The binder covers a mixed surface on a YacL family protein from Bacterioplanoides: a stretch of helix and loop bearing leucine, methionine and aromatic side chains, bordered largely by acidic residues. All structures and binding effects described here are predictions from computer-generated interfaces, not measurements.

Target sequence: MEYQFYQGARGPVAELSMEQAAIGRWLSDEIGADTDRVNGLLHNIAEIRDGIFLELDVDGKEFRLTLNKDEVEIKANSLVNNLDADSAEQMDAEGLSFYDSEEVAGCGLDDFEALLIAWLEYCS

The starting design, a 74-residue minibinder: SERRREKIERIARALEVLLDIVRRHVAEGPGEGFEERIDNNRRFLARVMRIAGDDVNDRVRRLRDRLIEILDNQ

Backbone model:
């Protein structure tokens, strides 16, 4: 996993390779500089490694994070998740929610943990 | 390519629907939840343009610019 961190106009940015761009967007836009959330995720990873539970499923504003002992997946939520109910219904009637289904990235749990640790250090 | 053209068409349709939504929210005017709805519309536009990347044509650009103009005046 290759990544760069830099300061953007709206805060810190994680830029990953094209195949893992959704992970970079999740880290930049969903997490940002929220080190408490990063530490919470690292704690959850430790619990999964210790067998306390098998998997984590976090439904965020723009992305859904799922992970288990072996792998991590970050998938963009439906475009309509940002809209009120009437507007979402209008958009769904046009079949437009499908655009989000192609924005997904995955990695191994070890790579994800290392990324989170690096991000925590960068934002601290 | 056919896949790229289909993507651009879907993006344009999403922006057209969003324009209708934004016009409706603006016509409803300030009230409970207005600022949240406008912010949600801005977030949706940003997501669509991020998905589009370089796969845009003149129609998509015009729709984006019109949406930006309306949303920035709120």

Two binder helices meet this surface. On the first, Val17 and Ile21 lie against the target helix around Gln90, while Arg13 pairs with target Glu94. On the second, Phe44 rests among target Leu79, Leu83 and Met91, and Arg50 reaches target Asp29 and Glu62. Every change below is in the binder, and each mutant is compared with its parent, the best design up to that point.

## Mutant 1: positions 9, 39 and 50

The Glu9→Asn + Asp39→Trp + Arg50→Lys mutant looks like an improvement in predicted binding. On the second helix, Arg50 has acidic partners but also sits near the like charge of target Arg25. Lys50 instead pairs with target Asp100, Glu102 and Glu103, and binder Arg43 takes up target Glu62. Trp39 lies against target Arg10, where aspartate has no lasting contact, while Asn9 gives up only a glancing touch on target Tyr99. Better charge pairing and new packing may both contribute, and all three changes are carried forward.

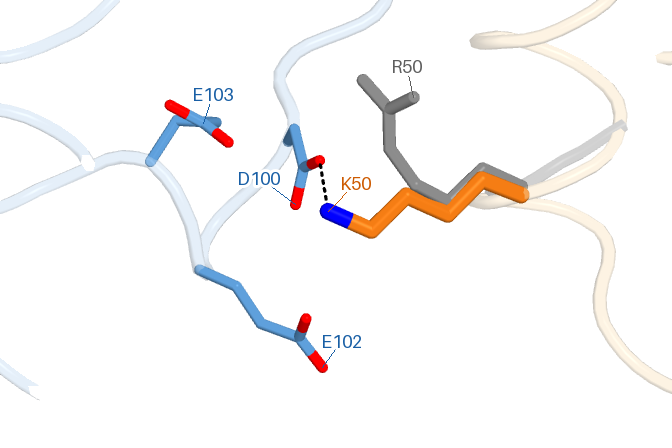
Arg50→Lys near target Asp100, Glu102 and Glu103, with the old binder overlaid on the new pose (old side chain gray, new one orange, target residues blue). Only one of the repeated predictions is pictured each time, with dashes for its possible hydrogen bonds; the text goes by what most predictions agree on, which may be fewer bonds.

## Mutant 2: positions 17, 43 and 44

One would expect the Val17→Leu + Arg43→Lys + Phe44→Asn mutant to bind much more weakly than the parent. It has no reliable placement on the target, so only the old contacts offer clues. Val17 fits against target Gln90, Met91, Glu94 and Leu96, Arg43 pairs with target Glu62, and Phe44 covers target Leu79, Val80, Leu83 and Met91. A small polar asparagine seems ill suited to that last, oily patch, though any of the changes could matter.

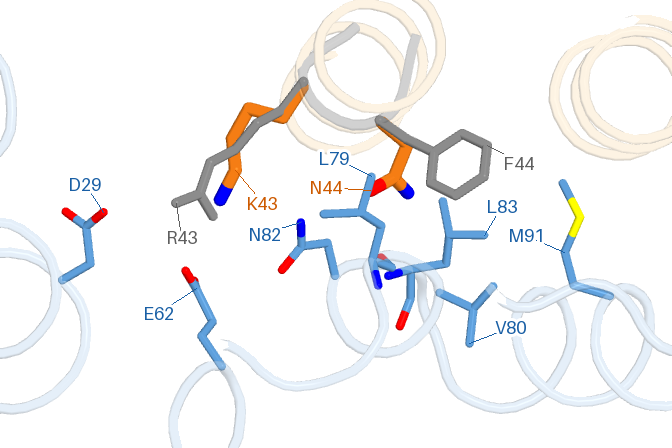
Phe44→Asn and Arg43→Lys, overlaid on the parent's pose near target Glu62, Leu79, Leu83 and Met91.

## Mutant 3: position 47

Arg47→Gln, applied to this parent, yields a far looser binder in the prediction. Arg47, on the second helix, leans on target Leu79 but lies near target Arg25. Removing that repulsion might sound helpful, yet the mutant finds no convincing bound arrangement. The contacts do not explain the loss, and Arg47 stays.

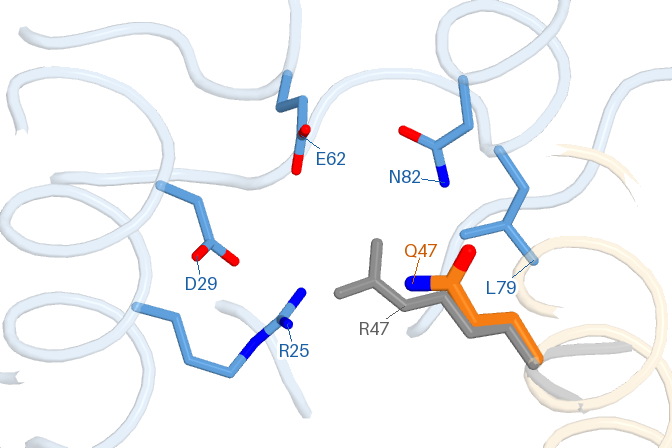
Arg47→Gln, overlaid on the parent's pose near target Arg25, Leu79 and Asn82.

## Mutant 4: position 14

Next to the parent, the Ala14→Gly mutant is predicted to bind better. Ala14, on the first helix, presses on target Phe98, whereas glycine only grazes that ring and target Met91 and Leu96. Binder Ile11, Phe44 and Val48 now all reach Phe98, although binder Asn40 loses its hydrogen bond to the backbone of target Asn82. Glycine usually costs helix stability, but removing the methyl group may let the ring settle among larger hydrophobic neighbours. This mutant becomes the parent.

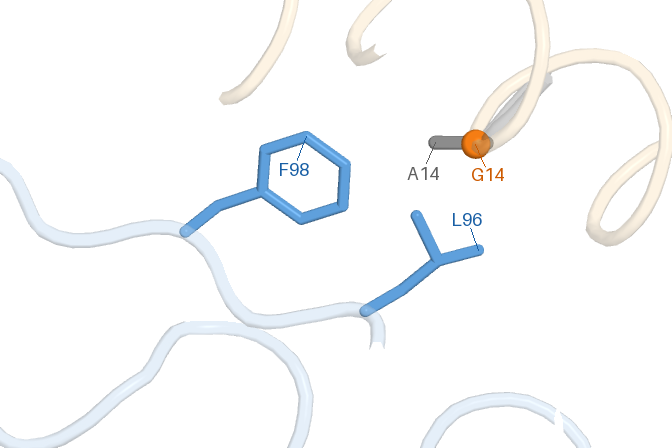
Ala14→Gly beside target Leu96 and Phe98.

## Mutant 5: positions 13, 21 and 47

On a quick pass, Arg13→Leu + Ile21→Gln + Arg47→Tyr seems to hurt predicted binding badly. Leucine cannot keep Arg13's salt bridge to target Glu94, glutamine puts a polar group where Ile21 meets target Ser87, Gln90 and Met91, and tyrosine brings a rigid ring to the position beside target Leu79. No dependable complex emerges, and the effects cannot be separated.

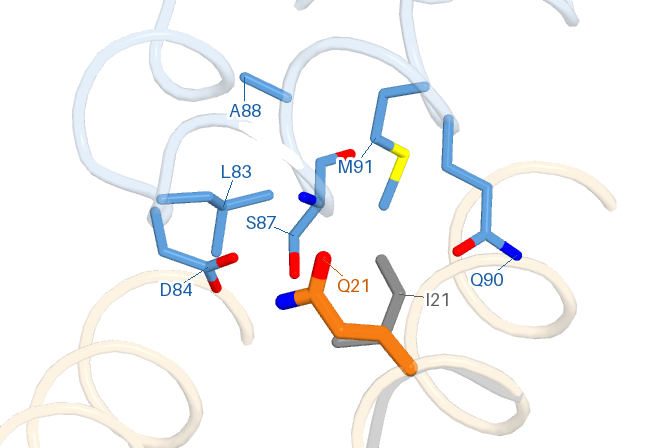
Ile21→Gln, overlaid on the parent's pose near target Ser87, Gln90 and Met91.

## Mutant 6: positions 10, 40 and 47

Honestly, the Arg10→Leu + Asn40→Met + Arg47→Gln mutant looks like a large improvement in modelled binding. Leu10 gives up arginine's hydrogen bond to the backbone of target Ser97 but stays against target Phe98, a natural partner for a hydrophobic side chain. Met40 rests on target Asp84, where Asn40 merely brushes target Asn82 and Leu83. Gln47 keeps contact with target Leu79 and adds a hydrogen bond to Asn82.

Elsewhere, binder Arg13 bonds to the backbone of target Glu94 and binder Glu36 pairs with target Arg10, while hydrogen bonds to target Ser87 and Asp84 disappear, as does binder Val48's contact with Phe98. Arg47→Gln fares poorly alone in an earlier parent, so its effect appears to depend on its surroundings. All three changes pass into the new parent.

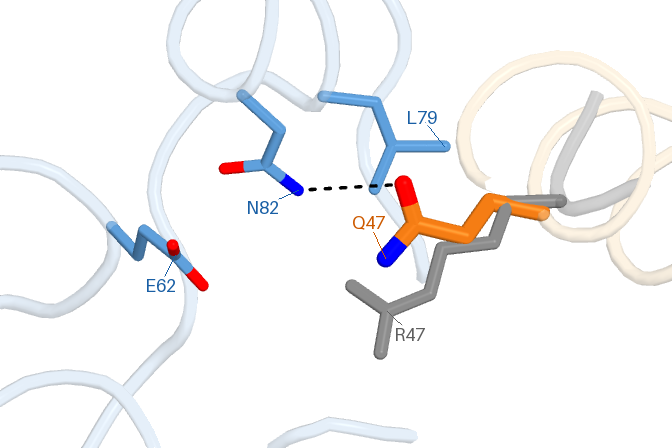
Arg47→Gln beside target Glu62, Leu79 and Asn82.

## Mutant 7: position 37

One would expect the Arg37→Leu mutant to hold the target far more weakly than the parent does. Arg37, on the second helix, lies against target Asp84, and with leucine the binder has no clear docking position. Although the parent shows no salt bridge here, a positive side chain probably suits this acidic edge better than a purely hydrophobic one.

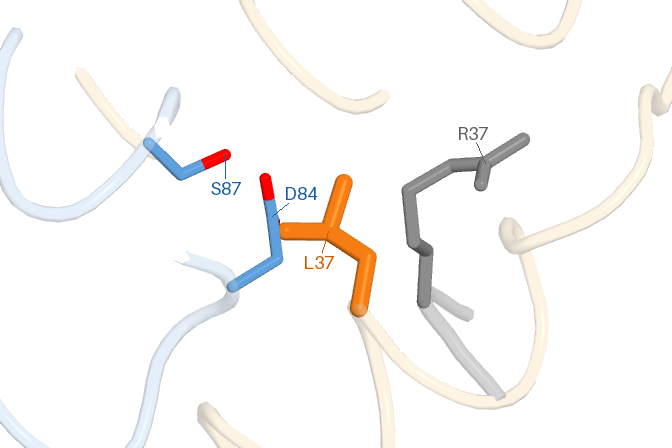
Arg37→Leu, overlaid on the parent's pose near target Asp84 and Ser87.

## Mutant 8: positions 21, 50 and 51

Ile21→His + Lys50→His + Ile51→Leu, applied to the parent, yields what is predicted to be a much looser binder. Its placement is uncertain. Mostly neutral histidine would poorly replace Lys50's salt bridges to target Asp100 and Glu103, and may fit target Ser87, Gln90 and Met91 less well than Ile21. Even leucine alters the branching where Ile51 nestles among target Leu79, Phe98, Tyr99 and Asp100, so no single change can be blamed.

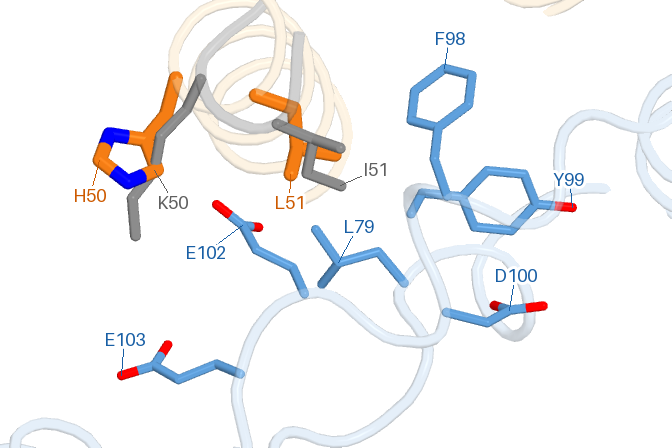
Ile51→Leu and Lys50→His near target Leu79, Phe98, Tyr99, Asp100 and Glu103.

## Mutant 9: positions 11, 18 and 36

Next to the parent, the Ile11→Leu + Leu18→Gln + Glu36→Met mutant is computed to bind far worse. The changes reshape a contact with target Phe98, put a polar group at the fringe of target Leu83 and Met91, and remove the charge that pairs with target Arg10. Each is a plausible cost, but there is no trustworthy complex to distinguish them.

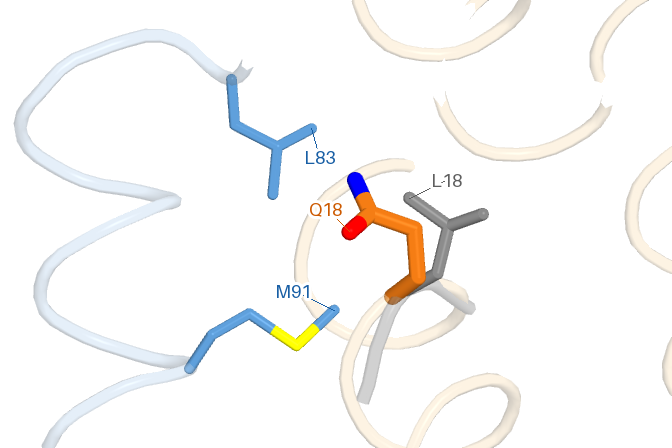
Leu18→Gln, overlaid on the parent's pose near target Leu83 and Met91.

## Mutant 10: position 44

At a glance, Phe44→Tyr seems to hurt predicted binding severely. Phe44 sits at the heart of the interface, among target Leu79, Val80, Leu83, Met91 and Phe98. Tyrosine adds only a hydroxyl, yet no well-defined binding mode remains. The pocket probably lacks either the room or a hydrogen-bond partner for that group.

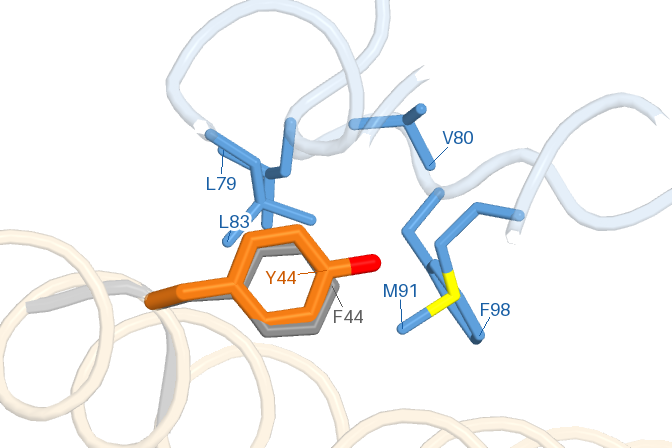
Phe44→Tyr, overlaid on the parent's pose among target Leu79, Val80, Leu83, Met91 and Phe98.

## Mutant 11: position 43

Frankly, the Arg43→Asn mutant looks like a big step backward in predicted affinity. Arg43 reaches from the second helix to form salt bridges with target Asp29 and Glu62, whereas short, neutral asparagine makes no consistent contact. Binder Glu36 and Trp39 also lose hold of target Arg10, suggesting that the salt bridges help position this whole stretch of helix.

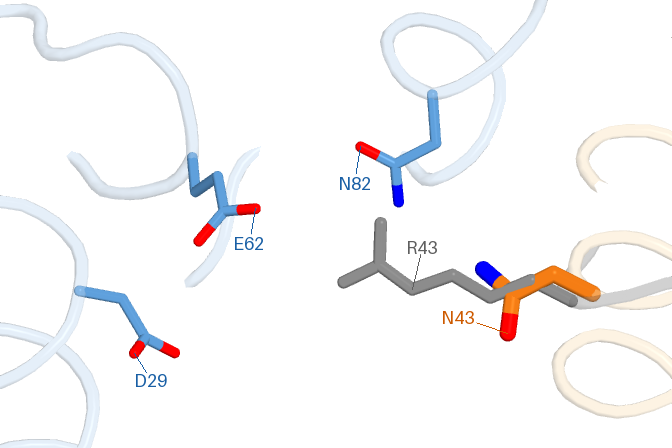
Arg43→Asn near target Asp29, Glu62 and Asn82.

## Mutant 12: positions 14, 17 and 43

One would expect Gly14→Ala + Val17→Met + Arg43→Glu to weaken the parent's binding greatly. Alanine restores the methyl beside target Phe98, methionine lengthens a side chain already fitted against target Met91 and Leu96, and glutamate reverses the charge facing target Asp29 and Glu62. Crowding and repulsion are reasonable guesses, though the mutant cannot be placed with confidence.

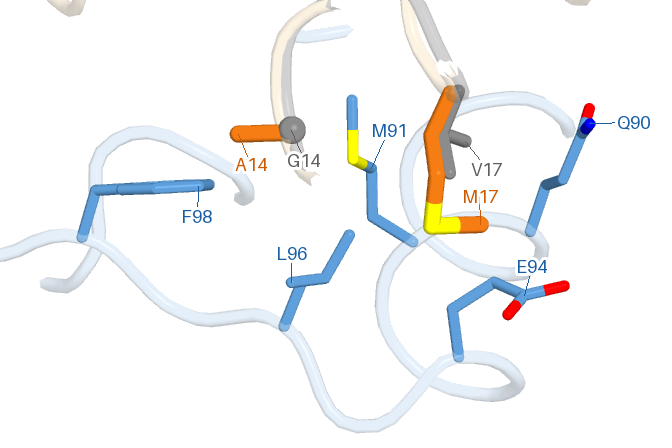
Val17→Met and Gly14→Ala, overlaid on the parent's pose near target Met91, Leu96 and Phe98.

## Mutant 13: position 11

Ile11→Lys, applied to the parent, yields a far looser modelled binder. Ile11, on the first helix, offers a branched hydrophobic surface to target Phe98. With lysine, no credible bound structure appears, perhaps because its charge would be partly buried beside the ring.

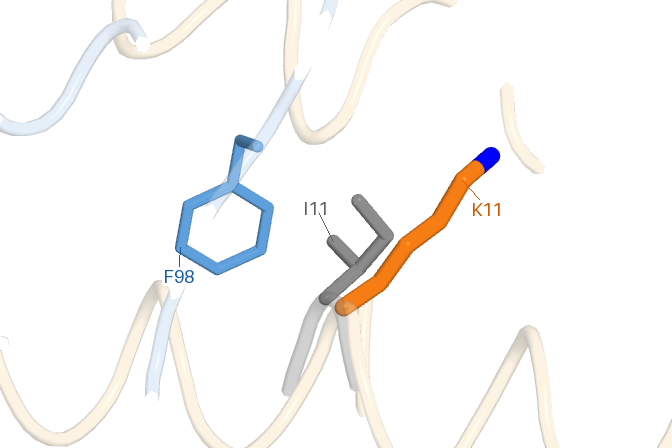
Ile11→Lys, overlaid on the parent's pose beside target Phe98.

## Mutant 14: position 14

Next to the parent, the Gly14→Lys mutant is expected to bind much worse. Where glycine makes only faint contacts, lysine lies on target Leu96 and pairs with target Asp100 and Glu103. But the binder shifts: its Arg3 and Arg4 meet target Glu19 and Met18, its Leu10 and Ile11 leave target Phe98, and its Ile21 leaves target Met91. The new salt bridges apparently cannot repay the lost hydrophobic packing.

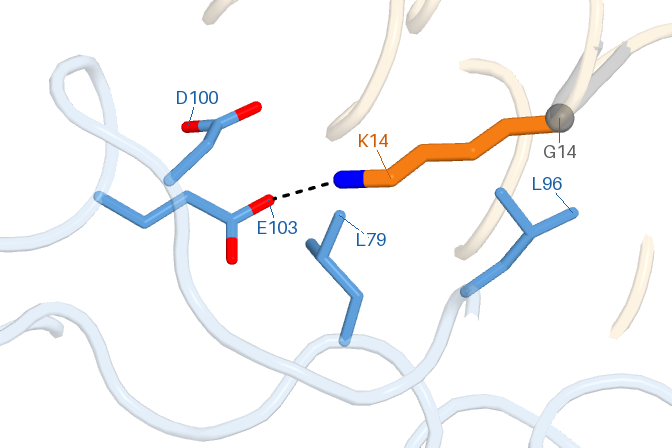
Gly14→Lys near target Leu96, Asp100 and Glu103, with the old binder overlaid on the new pose.

## Mutant 15: positions 10, 20 and 43

In brief, Leu10→Glu + Asp20→Ser + Arg43→Ala seems to hurt computed binding greatly. Ser20 turns a faint contact with target Gln90 into a hydrogen bond. However, Glu10 only skims target Phe98, and binder Ile11 loses that ring even as Val48 regains it. Ala43 drops the salt bridges to target Asp29 and Glu62, and the contacts with target Arg10 vanish too, as they do with Asn43. These losses likely outweigh the gains.

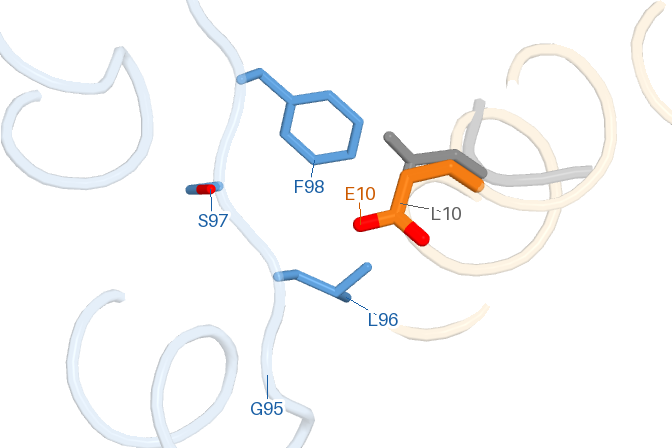
Leu10→Glu beside target Leu96, Ser97 and Phe98.

## Mutant 16: positions 10, 13 and 36

The Leu10→Ser + Arg13→Glu + Glu36→Arg mutant looks like a major setback for predicted binding. Serine offers target Phe98 little of leucine's surface, and the charge reversals would set Glu13 near target Glu94 and Arg36 near target Arg10. Lost packing and repulsion could both matter, but the mutant's position on the target is unresolved.

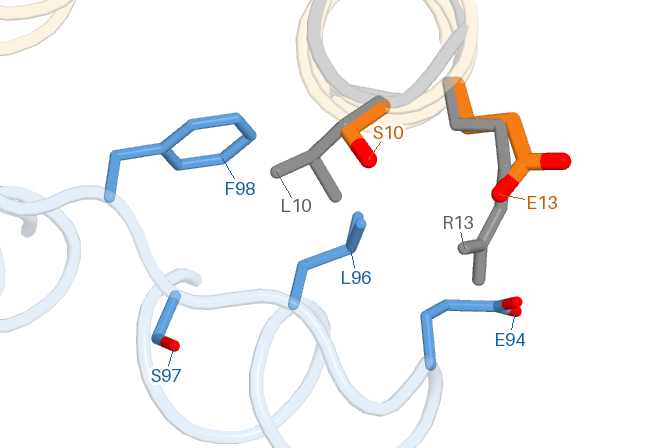
Leu10→Ser and Arg13→Glu, overlaid on the parent's pose near target Glu94, Leu96 and Phe98.

## Mutant 17: positions 21, 25 and 47

One would expect the Ile21→Leu + His25→Phe + Gln47→Lys mutant to bind far more weakly than the parent. Leucine changes the shape presented to target Ser87, Gln90 and Met91, phenylalanine replaces a histidine at the polar margin by target Asp84, and lysine removes the amide that bonds to target Asn82. Without a reliable complex, the cause stays open.

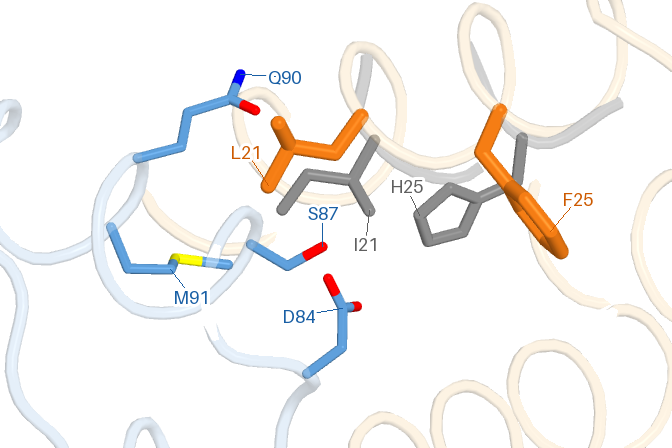
Ile21→Leu and His25→Phe, overlaid on the parent's pose near target Asp84, Ser87, Gln90 and Met91.

## What this target wants

The best design is mutant 6, predicted to bind far better than the start. It carries Glu9→Asn + Arg10→Leu + Ala14→Gly + Asp39→Trp + Asn40→Met + Arg47→Gln + Arg50→Lys.

Its sequence: SERRREKINLIARGLEVLLDIVRRHVAEGPGEGFEERIWMNRRFLAQVMKIAGDDVNDRVRRLRDRLIEILDNQ

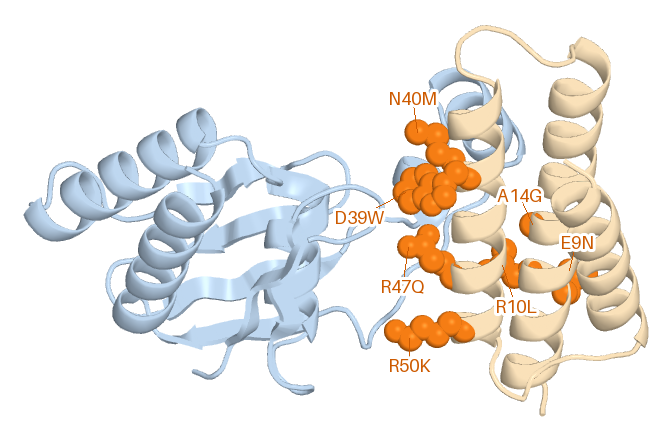
The whole final complex, with the target pale blue, the binder pale orange and side chains that differ from the start as orange spheres.

The predictions favor a closely fitted hydrophobic centre. Binder Phe44 occupies the patch around target Leu79 and Met91, and joins binder Leu10, Ile11 and Ile51 around target Phe98. Glycine at binder position 14 does better than alanine or lysine, apparently by leaving room for that ring. Binder Val17 and Ile21 supply branched side chains along the target helix, though neither is tested alone.

Around this centre, the predictions favor complementary charges: binder Arg43 facing target Asp29 and Glu62, and binder Arg37 beside target Asp84. With less direct support, they also favor binder Lys50 by target Asp100 and Glu103, Arg13 by target Glu94, and Glu36 and Trp39 by target Arg10. Binder Met40 and Gln47 are favored only as part of a combination. The changes to avoid are polar or charged groups in the centre, even a hydroxyl at position 44, added bulk at position 14, and loss of the long positive side chains that face the target's acidic rim.